Interviewer: The target is the 2'-5' RNA ligase of Ruminiclostridium cellobioparum, possibly just one domain of it.

Target sequence: MTYSISLGFDKITGEKIKQDIFNLCKKDIGSCILDYNIPPHITLSIFEYEPGIIDVLKKVVDSSGVFIKSGKVHFSSIGVFHPPVLYYAPIVTNKLIDINEKVFLLLKDINAKFNPYYVPNNWVPHVSLGYNMTNKDLLVAFEYINGVFSAFDGQYTRLILSKYDPYSEIYVVDLKSN

Starting minibinder sequence: NPEDELFDLDELLAVFRDRLTEDELEAFEAFLSRYRGSGEVTAAEVIEHFAKNSPDAAELFKLLASDN

Backbone model:
């Protein structure tokens, strides 16, 4: 079964990004993340694990919360993956790299099977705005987002364990402040 | 100062209980009992304990407790 662990944002950051996604969804291009009730987030890891062993995964999230504090991110650019995914890119700080590594170490210890895009040295932190776009859709989406984007600060305050197929949030931990 | 970071005793035990042998866990519990009054222990003290008693746990803890 496919799971993820992600950083979630405070209300102010989450609502700003959610508004941008909502306005993009109104253009009827690609898939709308909001149709699945997925809040804005930075994915730290996507992995396969044995279904029905949720308590082990909840312990990984709890353990991660012992060593990871809430913090700030600065969103300075717009990015694109191929196949087309449009995203906001944070400044890649040593703290973000460290958070990705800590989650990876705790998941590796339980023999999780990783999506290679989210392991240390391969990870590109991002907040997805749109996906399942044609190349034409991507140009329309980028024109809109580029027209409204100014660099902004956000705050991550939570760790979120989610499952897929279907998507649901399984477990959430609030991060302690420094 | 990362070495001065304080960790809750019960939280540390929850992280490491399943990662230590029975003898290592007994030693760790005895070590943590010295801090029962405050309920907290520094990263430096945990690293020193694990370096002597549980080297694989020392390496893991150092990576998890690093400050960036």

Designer: Every structure and binding effect we discuss is computed, with nothing measured.

Interviewer: In the first round, does R17E compromise recognition of the target?

Designer: Yes, predicted recognition is badly compromised, and the variant has no reliable placement on the target. The binder's Arg17, in helix 1, makes no lasting contact with the target, so contacts don't explain this. Reversing its charge might disturb the already acidic binder itself. The starting design remains the running best.

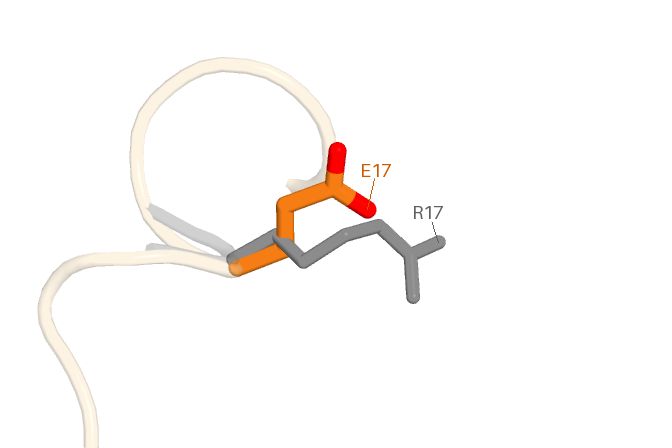
R17E is overlaid on the earlier pose, with the old side chain gray, the new one orange, and no target residue (blue in these close-ups) near enough to draw. Here and below, any dashes link polar atoms that lie close in one sampled model; the text follows the consensus of the predictions, so the two can differ.

Interviewer: Does V15Y make the binder bind the target better?

Designer: No, it is predicted to bind far worse. The binder's Val15, also in helix 1, nestles against the target's Ser63, Val66 and Phe67. With tyrosine there, no convincing complex emerges, probably because the ring is too large for a space that suits valine. Val15 stays.

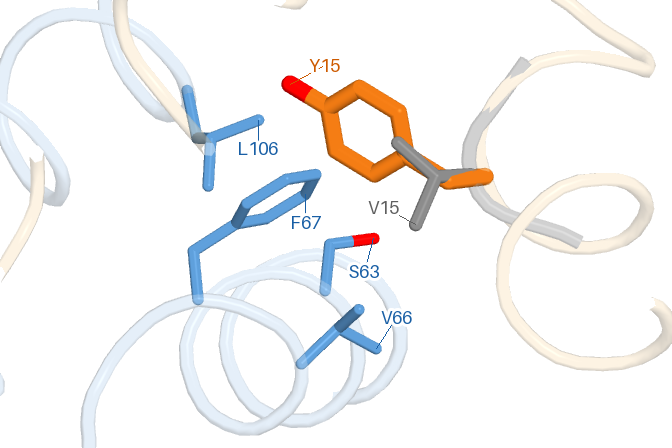
V15Y is overlaid on the earlier pose beside the target's Ser63, Val66, Phe67 and Leu106.

Interviewer: Is the L6M variant a stronger or weaker binder than the running best?

Designer: Neither, it is predicted to be about on par. Position 6 lies in the binder's first strand, and neither leucine nor methionine keeps up any contact with the target. Exchanging similar hydrophobic side chains there seems to matter little, and the edit isn't carried forward.

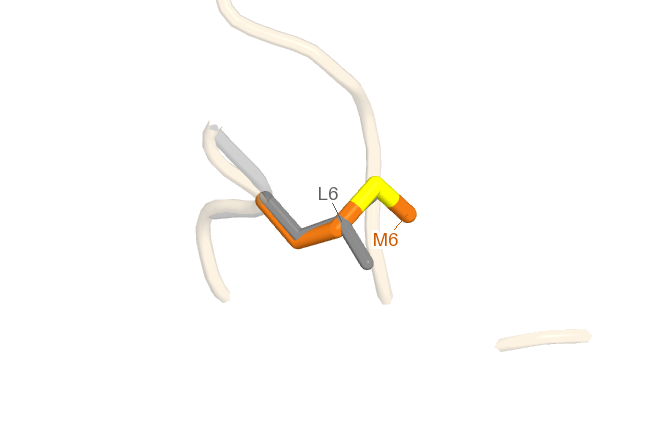
L6M is shown with no target residue close enough to draw.

Interviewer: Does L64R compromise recognition?

Designer: Yes, severely, according to the prediction. The binder's Leu64, in helix 4, rests against the target's Phe67, Lys102 and Leu106, and makes a backbone hydrogen bond to that lysine. The arginine variant has no dependable binding mode. It likely pushes a long, charged side chain into a largely hydrophobic spot that leucine fits well, so Leu64 stays.

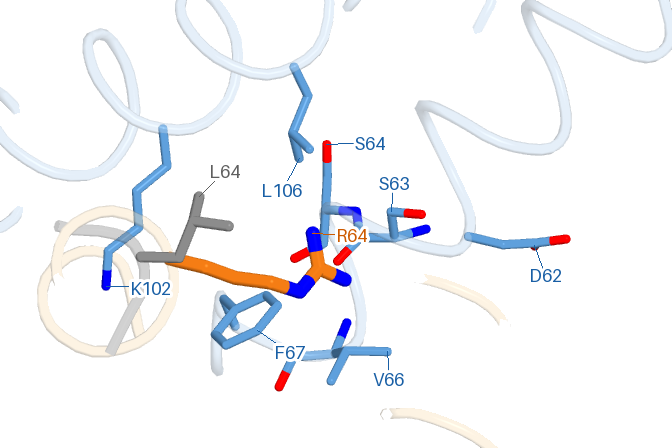
L64R is overlaid on the earlier pose among the target's Asp62, Ser63, Ser64, Val66, Phe67, Lys102 and Leu106.

Interviewer: Does F61R improve binding?

Designer: No, predicted binding drops sharply. The binder's Phe61, in helix 4, lies against the target's Phe67, one aromatic ring meeting another. With arginine, the binder's position becomes uncertain. I infer that this patch favors the shape and nonpolar surface of a phenyl ring, and the phenylalanine is retained.

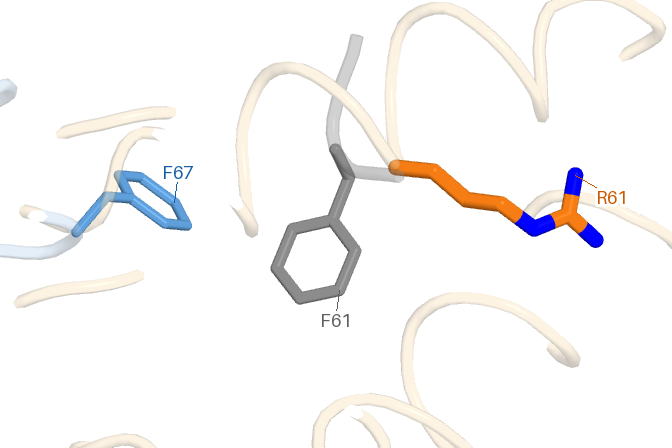
F61R is overlaid on the earlier pose next to the target's Phe67.

Interviewer: Is the L63R variant stronger or weaker than the running best?

Designer: Stronger, as predicted. The binder's Leu63, in helix 4, touches the target's Leu105. Arginine preserves that contact and adds a salt bridge to the target's Glu101. It probably suits this spot because its hydrocarbon stem can lie along the leucine while its positive tip reaches the acid. The L63R design becomes the running best.

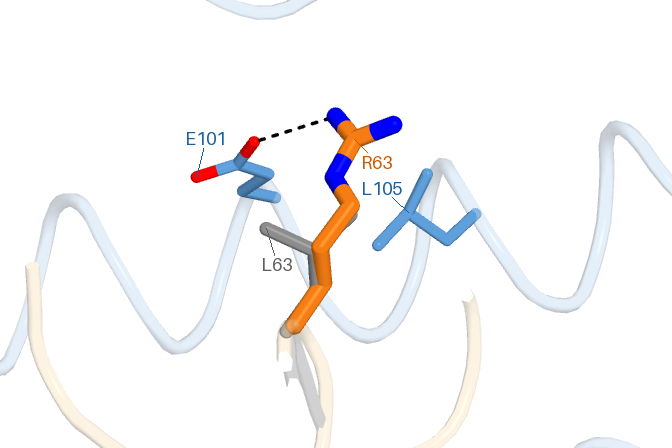
L63R is shown with the target's Glu101 and Leu105.

Interviewer: Does E5I compromise recognition of the target?

Designer: Yes, the predicted loss is large. Glu5, in a loop near the binder's N-terminus, forms a salt bridge with the target's Lys69. Isoleucine cannot pair with that charge, and the variant has no trustworthy placement. A hydrophobic side chain seems a poor match for this polar spot, so Glu5 stays.

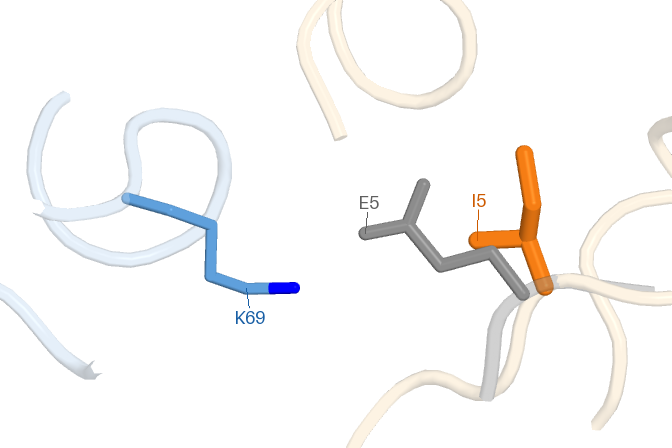
E5I is overlaid on the earlier pose near the target's Lys69.

Interviewer: At the same position, does E5F make it bind better?

Designer: No, it is expected to bind far worse, again without a well-defined complex. An aromatic ring can sometimes sit favorably against a lysine, but here it doesn't appear to replace the binder's glutamate beside the target's Lys69. Both edits remove a negative charge and add hydrophobic surface, and either effect could be responsible. We keep Glu5.

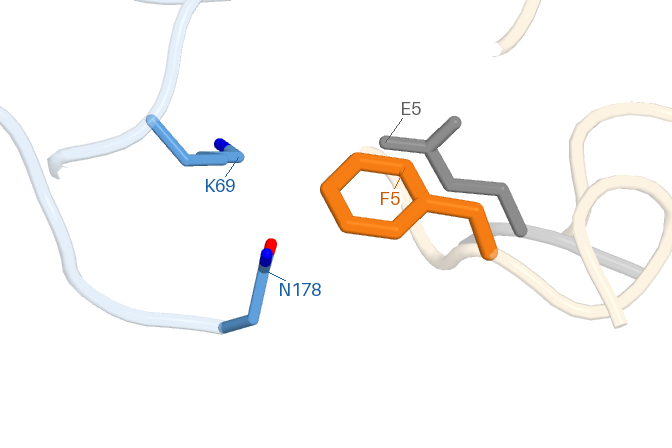
E5F is shown with the target's Lys69 and Asn178.

Interviewer: Is the R19I variant a stronger or weaker binder than the running best?

Designer: Much stronger, in the prediction. The binder's Arg19, in helix 1, forms a salt bridge with the target's Asp109, whereas isoleucine simply rests against that residue. Contacts also appear elsewhere: the binder's Leu60 and Leu64 now meet the target's Leu105, and the binder's Asn68 makes a backbone hydrogen bond to the target's Asp98.

An exposed salt bridge can be worth little, since water competes for both charges, and the compact isoleucine may let helix 4 settle more closely. The running best now carries both L63R and R19I.

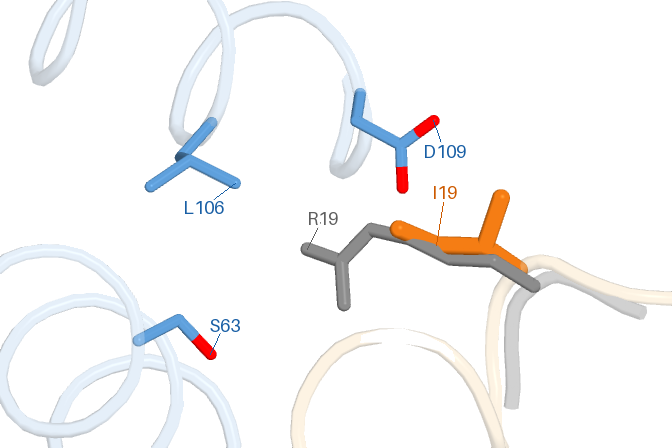
R19I is shown with the target's Ser63, Leu106 and Asp109.

Interviewer: Does E11D compromise recognition?

Designer: No, predicted recognition is essentially unaffected. The binder's Glu11, in helix 1, touches the target's Val66 and pairs with its Lys176, and the shorter aspartate does both too. The salt bridge from the binder's Glu5 to the target's Lys69 disappears at no evident cost, which suggests that this bridge alone doesn't account for the earlier results at position 5. The edit isn't adopted.

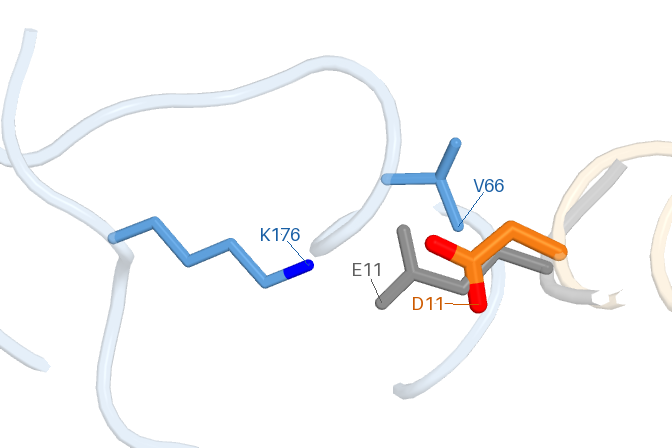
E11D is shown with the target's Val66 and Lys176.

Interviewer: Does V15S make the binder bind better?

Designer: No, the computed binding is far worse. Serine makes a hydrogen bond to the target's Ser63, but gives up valine's packing against Ser63, Val66 and Phe67. The binder's Leu64 also loses touch with the target's Leu105. Taken with the tyrosine result, this suggests that position 15 needs a compact hydrophobic side chain, and that a new hydrogen bond doesn't repay the lost packing. Val15 stays.

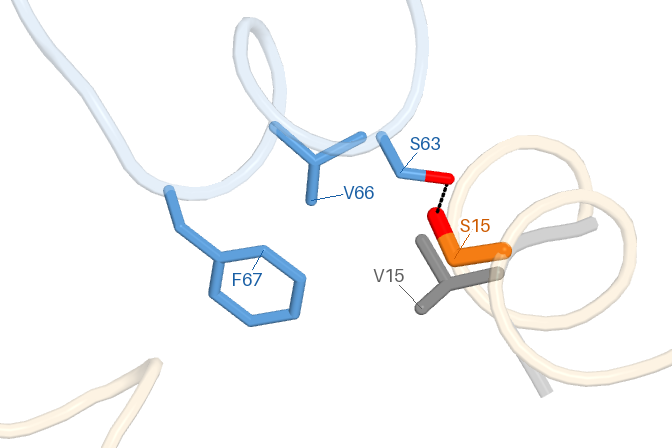
V15S is shown with the target's Ser63, Val66 and Phe67.

Interviewer: Is the L60D variant stronger or weaker than the running best?

Designer: Far weaker, by prediction. In the running best, the binder's Leu60 in helix 4 leans on the target's Leu105. With aspartate, the complex can't be placed with any certainty. A short, charged side chain offers little to a leucine and tends to be unfavorable within a helix, and either could contribute. Leu60 is kept.

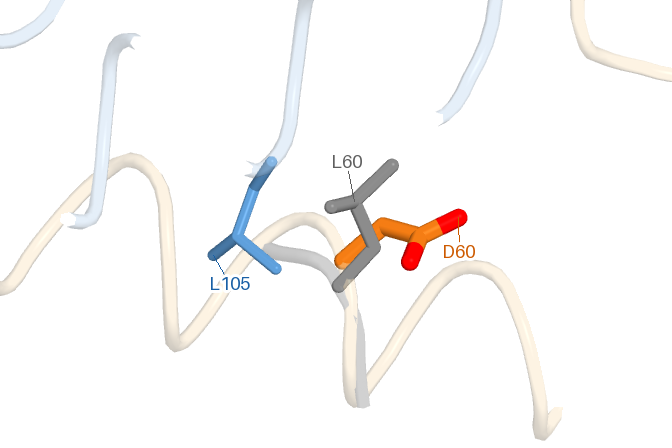
L60D is overlaid on the earlier pose beside the target's Leu105.

Interviewer: Does L64W compromise recognition of the target?

Designer: Yes, predicted recognition suffers heavily, and no reliable arrangement emerges. The binder's Leu64 now contacts the target's Phe67, Lys102, Leu105 and Leu106, and still has its backbone hydrogen bond to Lys102. Tryptophan is hydrophobic but much bulkier. Since arginine also does poorly, the likeliest reading is a snug site with little room for anything larger than leucine, which stays.

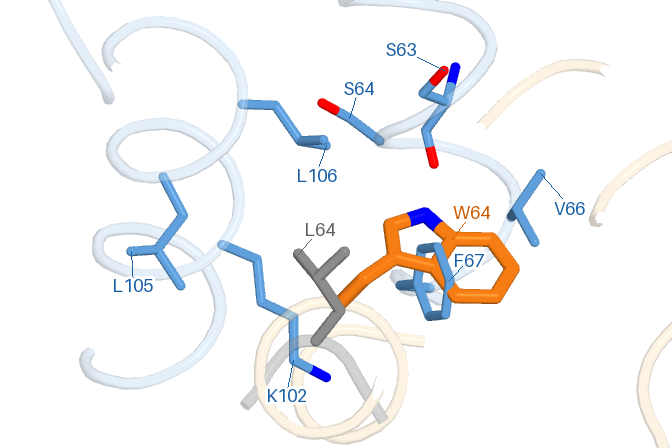
L64W is overlaid on the earlier pose among the target's Ser63, Ser64, Val66, Phe67, Lys102, Leu105 and Leu106.

Interviewer: Does F61L improve binding?

Designer: No, it is modelled as binding far worse, with its placement left in doubt. Leucine keeps binder position 61 hydrophobic but removes the ring that meets the target's Phe67. Alongside F61R, that suggests the size and flat shape of phenylalanine matter, whether for this contact or for the binder's own core. Phe61 remains.

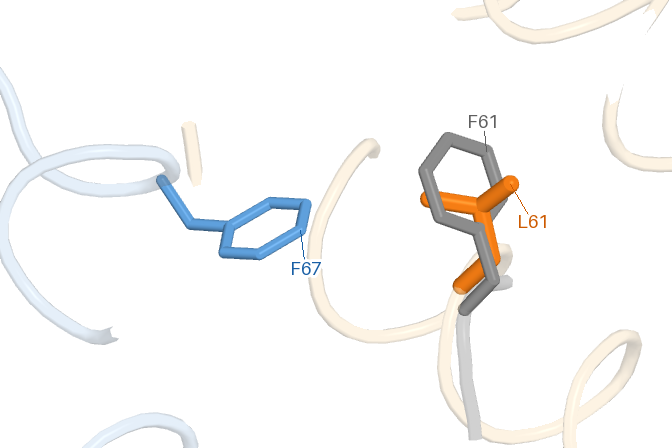
F61L is overlaid on the earlier pose next to the target's Phe67.

Interviewer: Is the N68M variant a stronger or weaker binder than the running best?

Designer: Weaker, the prediction says. Asn68, in the loop that ends the binder, makes a backbone hydrogen bond to the target's Asp98, while methionine holds no lasting contact. Because the bond involves backbone, the side chain's effect may be indirect, with asparagine perhaps helping the tail lie against this polar surface. Asn68 stays.

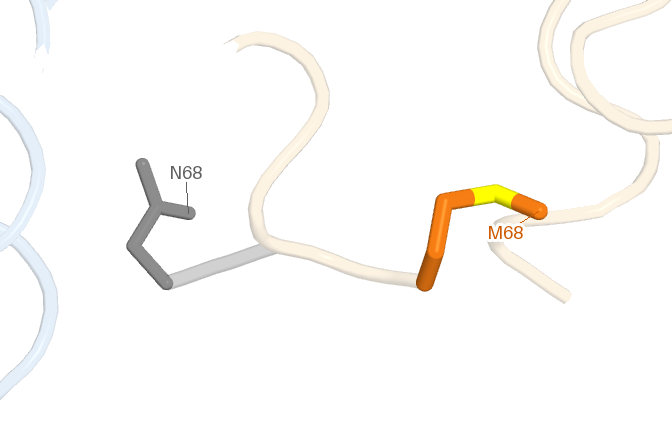
N68M is shown with the old binder overlaid on the new pose and no target residue near enough to draw.

Interviewer: Does F7L compromise recognition?

Designer: Yes, the prediction is much poorer. The binder's Phe7, in its first strand, covers the target's Val66 and Phe67, and the leucine variant has no convincing binding mode. As at position 61, a smaller, nonaromatic side chain probably can't fill the space the ring occupies. Phe7 is retained.

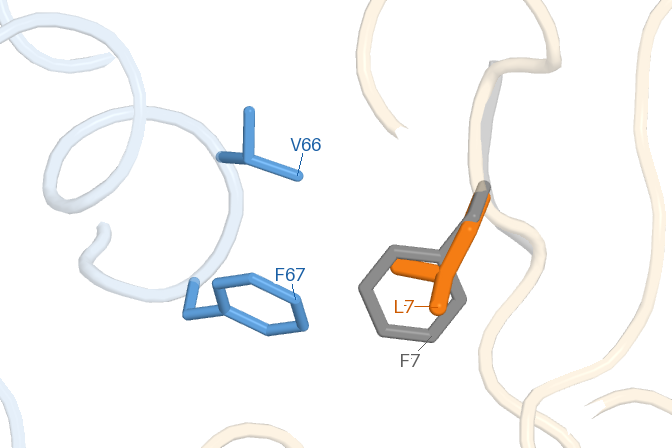
F7L is shown with the target's Val66 and Phe67.

Interviewer: Which design is best overall?

Designer: The one carrying L63R and R19I. It is predicted to bind far better than the starting design, and its interface is modelled with confidence.

Final sequence: NPEDELFDLDELLAVFRDILTEDELEAFEAFLSRYRGSGEVTAAEVIEHFAKNSPDAAELFKRLASDN

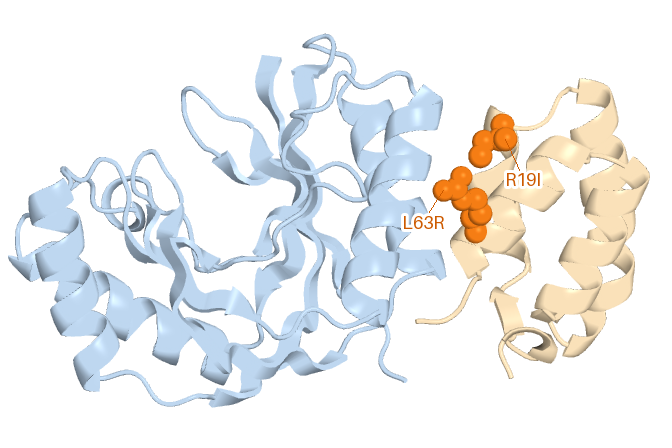
The whole final complex is shown with the target pale blue, the binder pale orange, and the side chains that differ from the start as orange spheres.

Interviewer: So what does this target want from a binder?

Designer: The predictions favor closely fitted hydrophobic side chains over the target's Val66, Phe67, Leu105 and Leu106. On the binder, that means phenylalanine at 7 and 61, a compact valine at 15, and leucine at 60 and 64. Around that center, they favor arginine at 63 to reach the target's Glu101, isoleucine over arginine at 19 beside its Asp109, glutamate at 5 near its Lys69, and either acid at 11 for its Lys176.

They also favor keeping the binder's Asn68 by the target's Asp98, and its Arg17 despite the lack of a steady contact. The binder's Asp18 pairs with the target's Lys59, and its Ser66 makes a backbone hydrogen bond to the target's Lys102, though no edit probes either.

The predictions argue against putting charge into the hydrophobic center, adding bulk at 15 or 64, shrinking the aromatic rings, making position 5 hydrophobic, or trading good packing for a hydrogen bond.